# Fitting a helical minibinder to a CinA domain

How can a small helical protein cover a patch of greasy side chains while also satisfying the charged and polar groups around it? That is the problem posed by this site on a CinA C-terminal domain-containing protein from Lactobacillaceae. Nonpolar surfaces favor close packing, but polar groups that give up water need new partners.

Target sequence: MTLEQKLVNELIKRHITITAAESLTAGQFQSTLGNVAGVSEVFEGGFVTYSNKVKEQLLNIPSEVIEENGVVSEPTAIWMANQARSIMKKDLGVSFTGVAGPDELEGNPAGTVWIGIAYGTQQTFAKEFHFSGERNAIRKASVDAGLQMALDAIHN

Starting binder, 66 residues: MEEEDFTDEELEREIEELEREIPKDDEEARDILDFVQALKAAGTPSGKRHAIRVLRRALRELRRRR

Computed backbone of the complex, before any changes:
Amino acid sequence: MTLEQKLVNELIKRHITITAAESLTAGQFQSTLGNVAGVSEVFEGGFVTYSNKVKEQLLNIPSEVIEENGVVSEPTAIWMANQARSIMKKDLGVSFTGVAGPDELEGNPAGTVWIGIAYGTQQTFAKEFHFSGERNAIRKASVDAGLQMALDAIHN
Amino acid sequence: MEEEDFTDEELEREIEELEREIPKDDEEARDILDFVQALKAAGTPSGKRHAIRVLRRALRELRRRR
């Protein structure tokens, strides 16, 4: 059973709805959820916010959050996850911001990714990862980590 | 008046006071408190100022629903 099948099955069983805000993964997390038959029971849509401006415009993230902390950062990932959850009125928000490469960004080497979770009481947080490989490998690893983080969040 | 001038301790105190006014049995309010806790955990004065703004907006909106 794939990781996305496990997540979607648990979400349906528990009646938990999900959304996401994706930067470096460019919609791949949401597309991966879409591979699962029946996902429309728990997933209605989400965001691809590839630029700082779109994060500010679509997710209502204050510009100073990004200016002060950087776009690849714990606060930015937390804001992205919460704002997606709040705007879409879902139970669980998952966010992805990081450096797919090959160039670095904000002093962060390629493979630096923050993944945010917004869920329930005291389960809104972000986690930093350092993935290896080329651009597509980093994006795929980010998606897999986000699926696992979402599974872990709903099992607590 | 302006949370921009608050010390770190003043920011913490204001957050705690505002949190006490959020109804614990409101589901939307619980998501707000969860987000505020995440903003506080970053430990920066900027994160705490944003937490205050989030709480104040939430209290206005919750009161409007009555």
């Amino acid at each position: 059973m794939t990781l996305e099948q496990k997540l979607v099955n648990e979400l349906i069983k528990r009646h938990i709805t999900i959304t996401a805000a994706e930067s470096l993964t460019a919609g791949q997390f949401q597309s991966t959820l879409g591979n699962v038959a029946g996902v429309s029971e728990v997933f209605e849509g989400g965001f691809v916010t590839y630029s700082n401006k779109v994060k500010e415009q679509l997710l209502n993230i204050p510009s100073e959050v990004i200016e002060e902390n950087g776009v690849v950062s714990e606060p930015t990932a937390i804001w992205m996850a919460n704002q997606a959850r709040s705007i879409m009125k879902k139970d669980l928000g998952v966010s992805f911001t990081g450096v797919a490469g090959p160039d670095e960004l904000e002093g962060n080497p390629a493979g630096t990714v923050w993944i945010g979770i917004a869920y329930g009481t005291q389960q809104t947080f972000a986690k930093e990862f350092h993935f290896s490989g080329e651009r597509n490998a980093i994006r795929k690893a980010s998606v897999d980590a986000g699926l696992q983080m979402a599974l872990d969040a709903i099992h607590n | 008046m302006e949370e921009e001038d608050f010390t770190d301790e003043e920011l913490e105190r204001e957050i705690e006071e505002l949190e006490r006014e959020i109804p614990k049995d409101d589901e939307e309010a619980r998501d707000i408190l969860d987000f505020v806790q995440a903003l506080k955990a970053a430990g920066t004065p900027s994160g705490k100022r944003h937490a205050i703004r989030v709480l104040r907006r939430a209290l206005r909106e919750l009161r409007r629903r009555r």

All structures here are computed, so read every effect on binding as a prediction and never as a measurement.

The target's helices present the nonpolar P75, I78 and W79, along with E64, E68 and R85. Nearby, a loop carrying T121 leads into a strand carrying T124. The binder meets this surface with helices 2 and 3. Each variant is built from, and compared with, the best design so far, called the template.

## The binder's helices near the nonpolar patch

What does G47A do in the binder's helix 3?

The variant ranks far lower, and the template stays. G47 has no steady contact with the target, and with alanine there the binder cannot be placed reliably. Alanine adds only a methyl group and usually suits a helix, so the contacts leave this result unexplained.

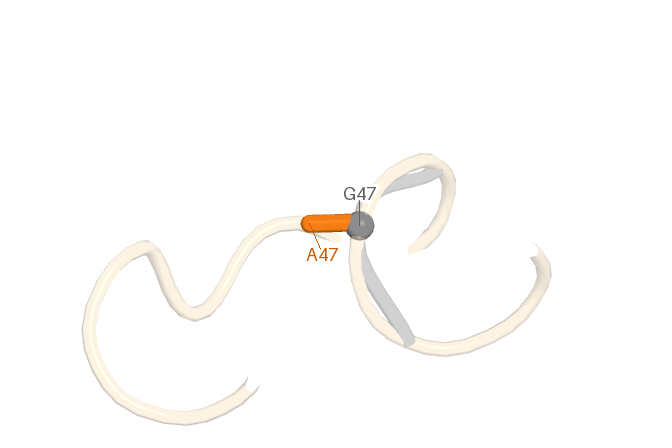
G47A is overlaid on the template's pose with no target residue near enough to draw; close-ups show old side chains in gray, new ones in orange and target residues in blue. Here and below, any dashes link polar atoms that lie close in one sampled model; the text counts only contacts that most of the models share.

How does A38L, in helix 2, fare?

Its predicted effect is strongly negative. A38 rests against the target's I78 and T124, whereas the leucine variant has no dependable binding mode. Leucine is suitably nonpolar, but its extra carbons probably need more room than this spot offers.

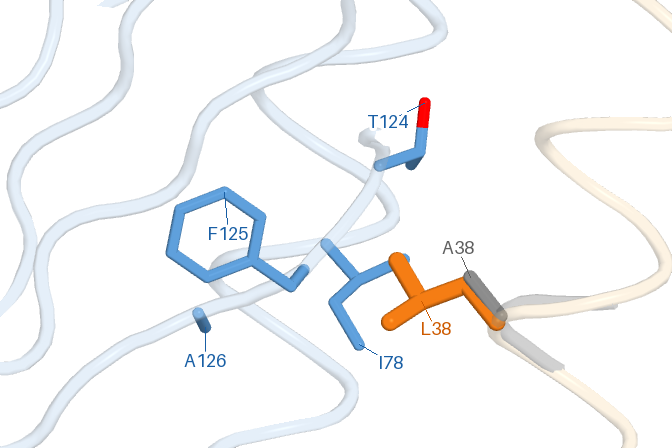
A38L is overlaid on the template's pose near target I78, T124, F125 and A126.

## Helix 2 along the loop and strand

What follows from R30H?

This variant ranks lower. The binder's R30 only grazes T121 in the target's loop, yet with histidine the model no longer settles on a complex. Histidine is shorter and mostly uncharged, but so faint an original contact says little about why that matters.

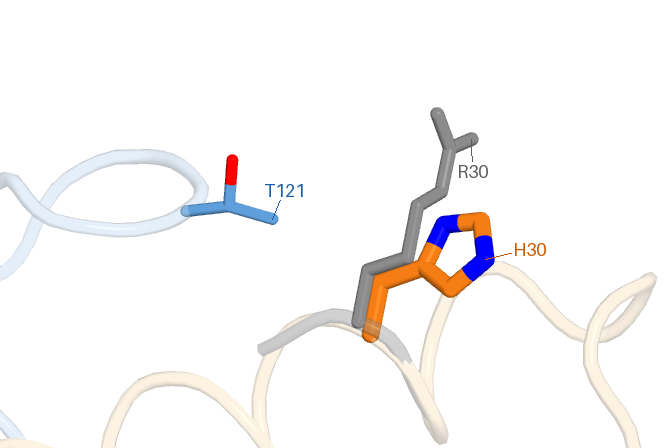
R30H is shown beside target T121.

What happens when D34E lengthens an acidic side chain?

The predicted effect is negative, and large. D34 forms a salt bridge with the target's R85, leans on T121 and hydrogen-bonds to T124, including its backbone. The glutamate variant yields no trustworthy pose. Since the charge is unchanged, the likely trouble is reach: an extra methylene could carry the carboxylate past its partners.

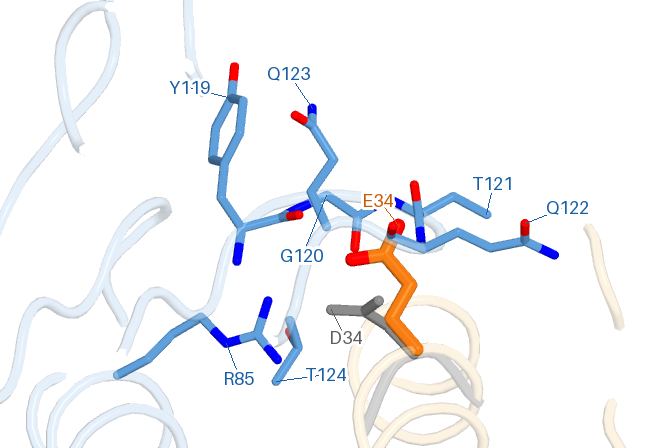
D34E is overlaid on the template's pose near target R85, T121, Q122, Q123 and T124.

How do D34L, A38M and L39N perform together?

They rank far below the template, and the binder's placement becomes uncertain. Leucine cannot make D34's side-chain hydrogen bonds, methionine adds bulk where A38 meets the target's I78 and T124, and asparagine puts a polar amide where L39 touches the target's W79. Any of these could contribute.

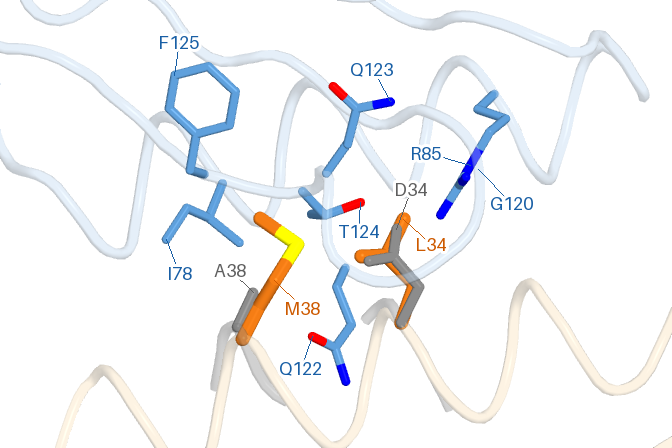
D34L and A38M are overlaid on the template's pose near target I78, R85, Q123 and T124.

What comes of reversing a charge with D31R?

The predicted effect is positive, and R31 enters the template. D31 lies against the target's R85 and forms a salt bridge with it. Arginine keeps the packing and, despite bringing like charges close, reaches a different salt-bridge partner, the target's D91. That new pairing may outweigh the repulsion.

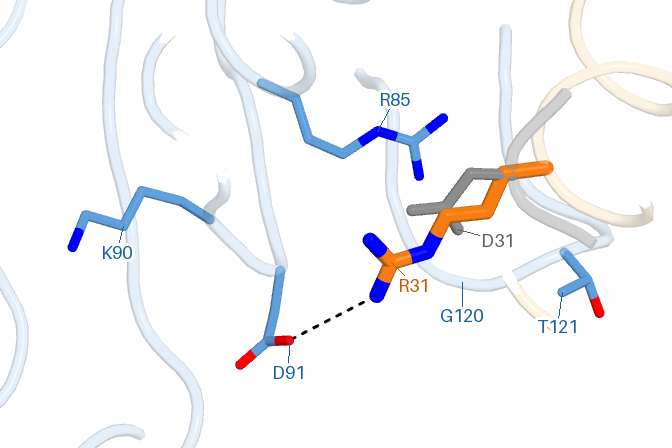
D31R is shown with target R85, K90, D91, G120 and T121.

## Across both helices

What is the combined effect of R31E, D34S and G47A?

The variant ranks higher, and all three replacements carry forward. E31 gives up the link to the target's D91 but turns the repulsion with R85 into a salt bridge, and it also touches T121. S34 loses D34's contacts with the target's Q122 and Q123 while keeping those with T121 and T124. A47 now packs against the target's P75.

Elsewhere, the binder's A42 meets the target's E74 and P75, and its T44 hydrogen-bonds to N69, suggesting a slightly different seating. No single replacement can take the credit. G47A ranks far lower when made alone in the starting design, so its effect appears to depend on context.

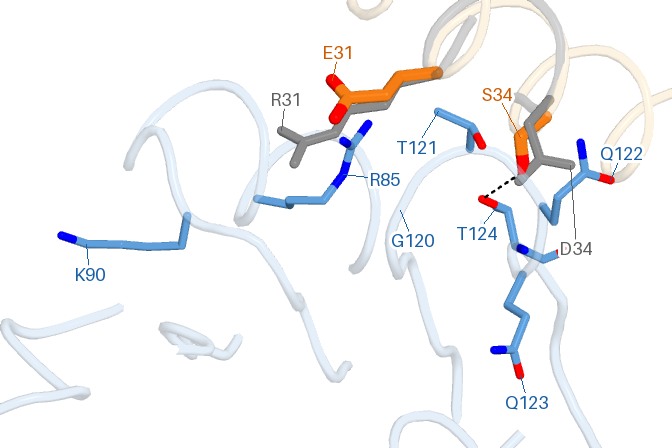
D34S and R31E are shown with target R85, K90, T121, Q122, Q123 and T124.

Where do E31R, S34D and H50F leave the design?

It falls far down the ranking, with no convincing docked arrangement. The first two replacements restore an earlier template's residues. The third removes a polar ring from helix 3, where H50 sits among the target's P62, E64, V65 and W79. Phenylalanine may fit that partly charged setting poorly, but its effect cannot be separated from the reversions.

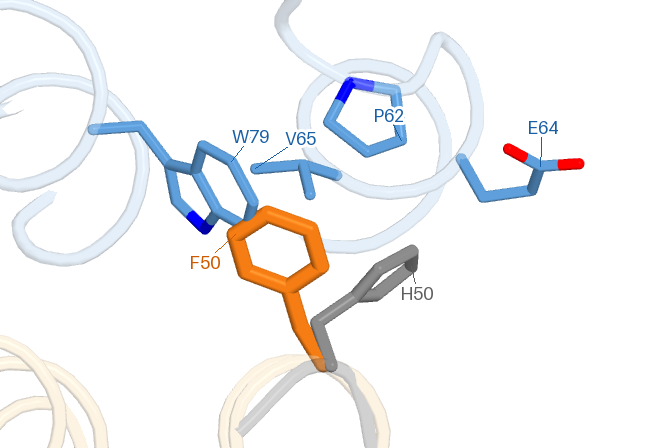
H50F is overlaid on the template's pose near target P62, E64, V65 and W79.

## The outer edge of helix 2

How does the neutral amide of E31N compare?

A strongly negative effect is predicted. E31 touches the target's R85 and T121 and pairs with the charge of R85, while the asparagine variant has no well-defined pose. Aspartate, arginine and glutamate each find a salt-bridge partner from this position, so the loss of charge is a plausible cause.

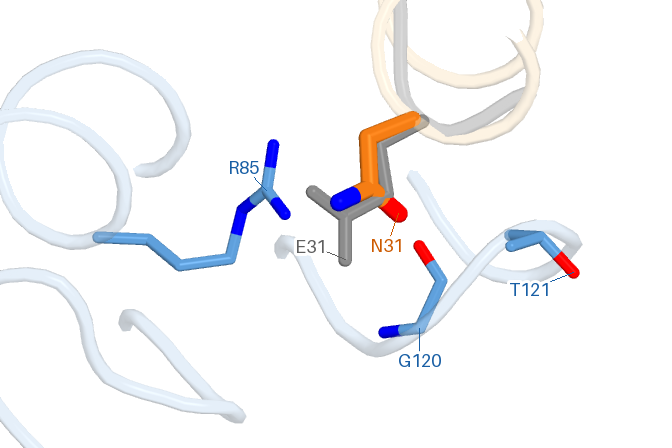
E31N is overlaid on the template's pose near target R85, G120 and T121.

What does Q37K change?

It ranks higher, so K37 joins the template. Neither glutamine nor lysine touches the target consistently. Some contacts even drop out: binder E31 with target T121, binder S34 with the T124 backbone, and binder A42 with target P75. Lysine might act through helix stability or overall charge, but the contacts do not account for the gain.

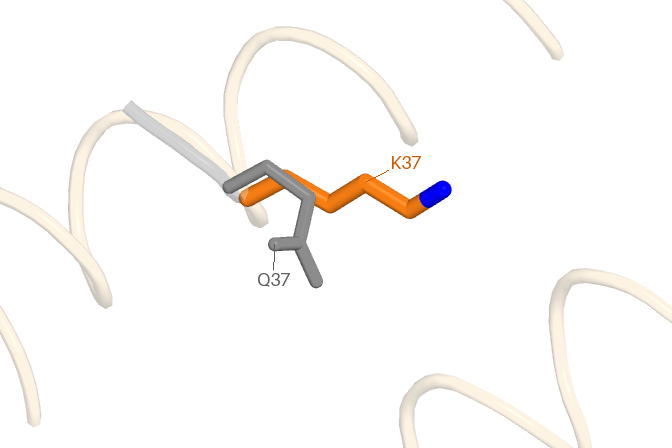
Q37K is shown with no target residue close enough to draw.

## Helix 2 over the nonpolar patch

How does L39M, an exchange of nonpolar side chains, turn out?

The predicted effect is sharply negative. L39 rests on the target's W79. Methionine keeps that contact and extends to P75 and I78, while the binder's A47 loses its hold on P75. The longer, more flexible chain may disturb the neighboring fit, a reminder that touching more residues need not improve a design.

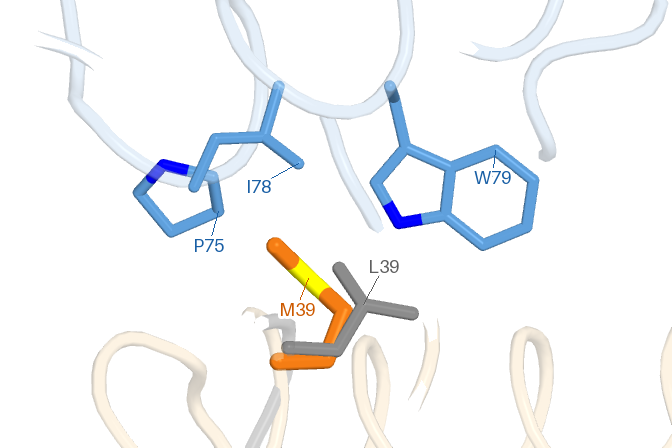
L39M is shown with target P75, I78 and W79.

What results from placing an aromatic ring with A38Y?

The variant ranks much lower. Alanine's snug contact with the target's I78 and T124 gives way to a complex that cannot be modeled with confidence. As with leucine, excess bulk is the likely reason.

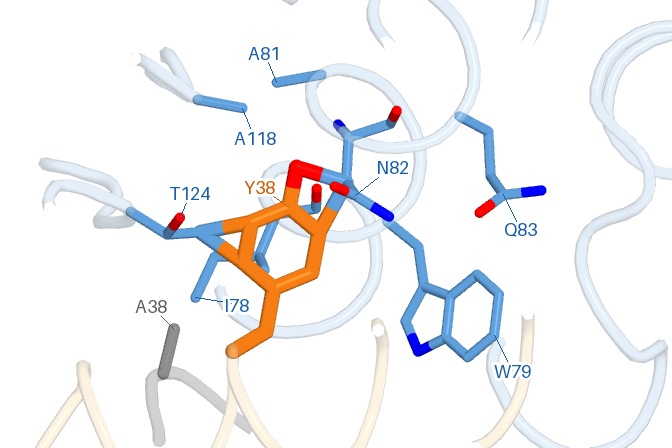
A38Y is shown with target I78, W79, A81, N82 and T124.

What does A42R do near the end of helix 2?

Its predicted effect is heavily negative. A42 sits against the target's E74, which might seem a natural partner for arginine, but no reliable pose emerges to show such a pairing. A gap that suits a methyl group may be too narrow for a long, charged side chain.

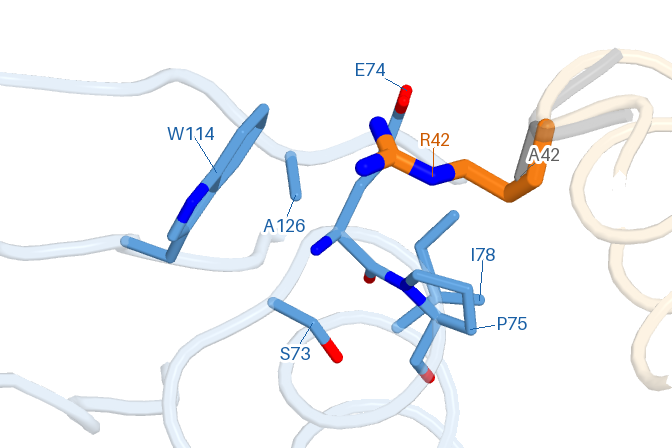
A42R is overlaid on the template's pose near target S73, E74, P75 and I78.

## Between the strand and the helical face

How does S34H affect the design?

It ranks below the template. S34 touches the target's T121 and hydrogen-bonds to T124. Histidine instead bonds to the T121 backbone and packs against T121 and Q122. The binder also gains contacts from E27 to target T121, E31 to G120, and A42 to P75. These apparently do not make up for losing T124, which the shorter serine and aspartate both engage.

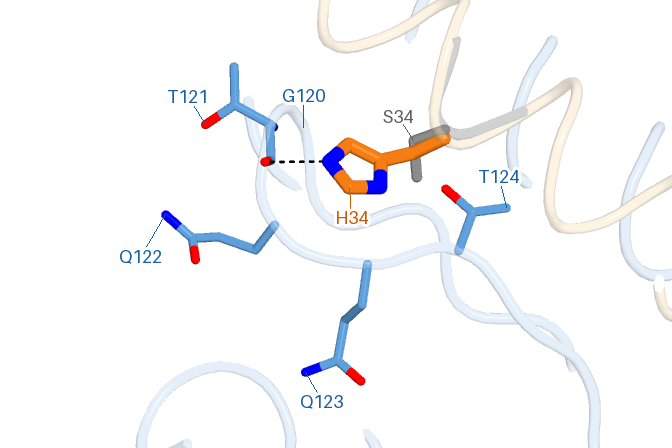
S34H is shown with target G120, T121, Q122, Q123 and T124.

What happens when F35V, A38L and R53K are combined?

The variant ranks far lower and lacks a credible pose. F35 spans the target's I78, W79 and N82, an area that valine is probably too small to cover. A38L is already unfavorable alone in the starting design, and R53 only brushes the target's E64. The individual costs here remain unknown.

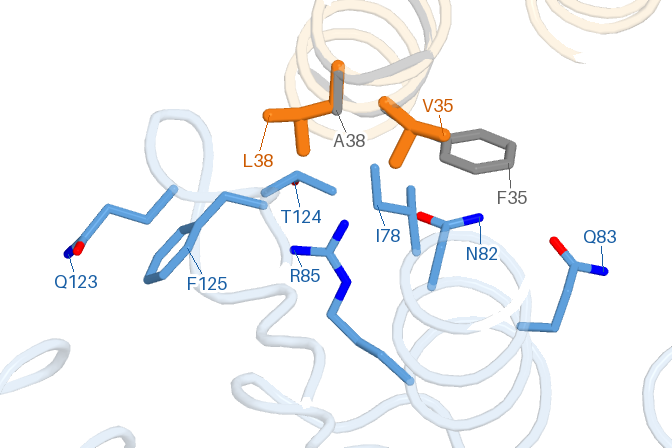
F35V and A38L are overlaid on the template's pose near target I78, N82, R85 and T124.

What about F35I, L39Q and R49K together?

Their predicted effect is strongly negative, leaving the binder's position unresolved. Isoleucine removes the ring that covers the target's I78, W79 and N82, and glutamine makes L39's contact with W79 polar. In helix 3, lysine keeps the charge but shortens the side chain that pairs with the target's E68. Poorer nonpolar packing is plausible, though no replacement is isolated.

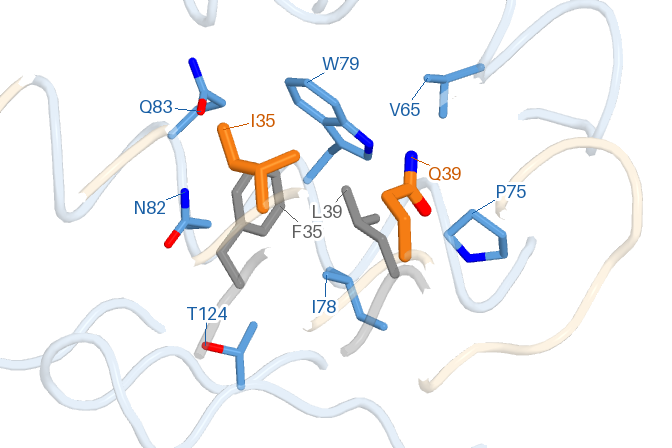
F35I and L39Q are shown with target P75, I78, W79 and N82.

How does the modest enlargement A38V fare?

It ranks far lower. Valine adds just two methyl groups where A38 meets the target's I78 and T124, yet the model finds no secure placement. Valine also favors helices less than alanine does, but crowding is the inference that fits every larger residue tried here.

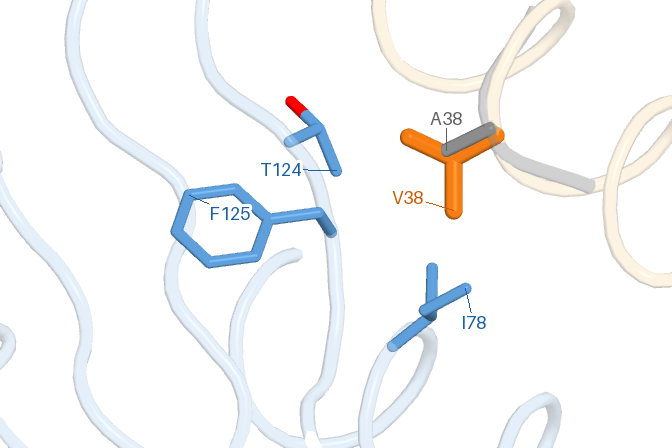
A38V is overlaid on the template's pose near target I78, T124 and F125.

## What the target asks of a binder

The best design is the template produced by Q37K. It differs from the start by D31E, D34S, Q37K and G47A, ranks far higher, and has a confidently predicted interface.

Final binder: MEEEDFTDEELEREIEELEREIPKDDEEAREILSFVKALKAAGTPSAKRHAIRVLRRALRELRRRR

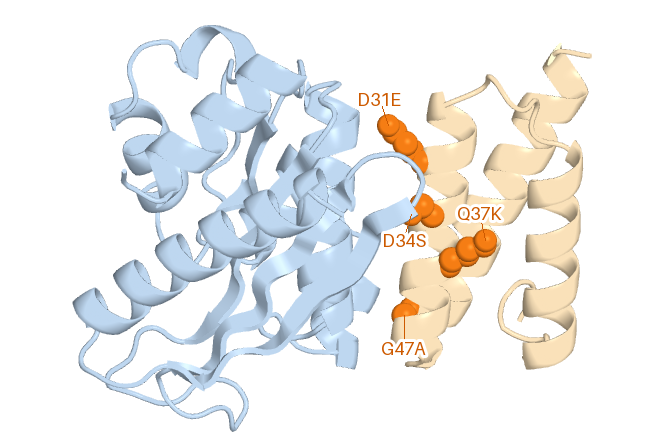
The final complex shows the target in pale blue and the binder in pale orange, with side chains that differ from the start as orange spheres.

The predictions favor a closely fitted nonpolar center. The binder's F35 covers the target's I78, W79 and N82, while its L39, H50 and V54 gather around W79. Leucine is preferred to methionine at 39. The case for keeping F35 and H50 is less direct, since they are replaced only in combinations. Binder positions 38 and 42 favor alanine, facing the target's I78 and T124 and its E74 respectively. A47 fits against the target's P75, although its support comes only alongside E31 and S34.

At the rim, the models favor a charged residue at binder position 31 near the target's R85, and a short polar one at 34 that can hydrogen-bond to T124. Arginine is preferred to histidine at 30, and lysine to glutamine at 37, for reasons the contacts leave open. The binder's T44 and R49 add a hydrogen bond to the target's N69 and a salt bridge to its E68.

The predictions argue against added bulk at binder positions 38 and 42, a longer side chain at 34, and a neutral amide at 31. Extra contacts are no advantage in themselves if they come at the expense of this fit.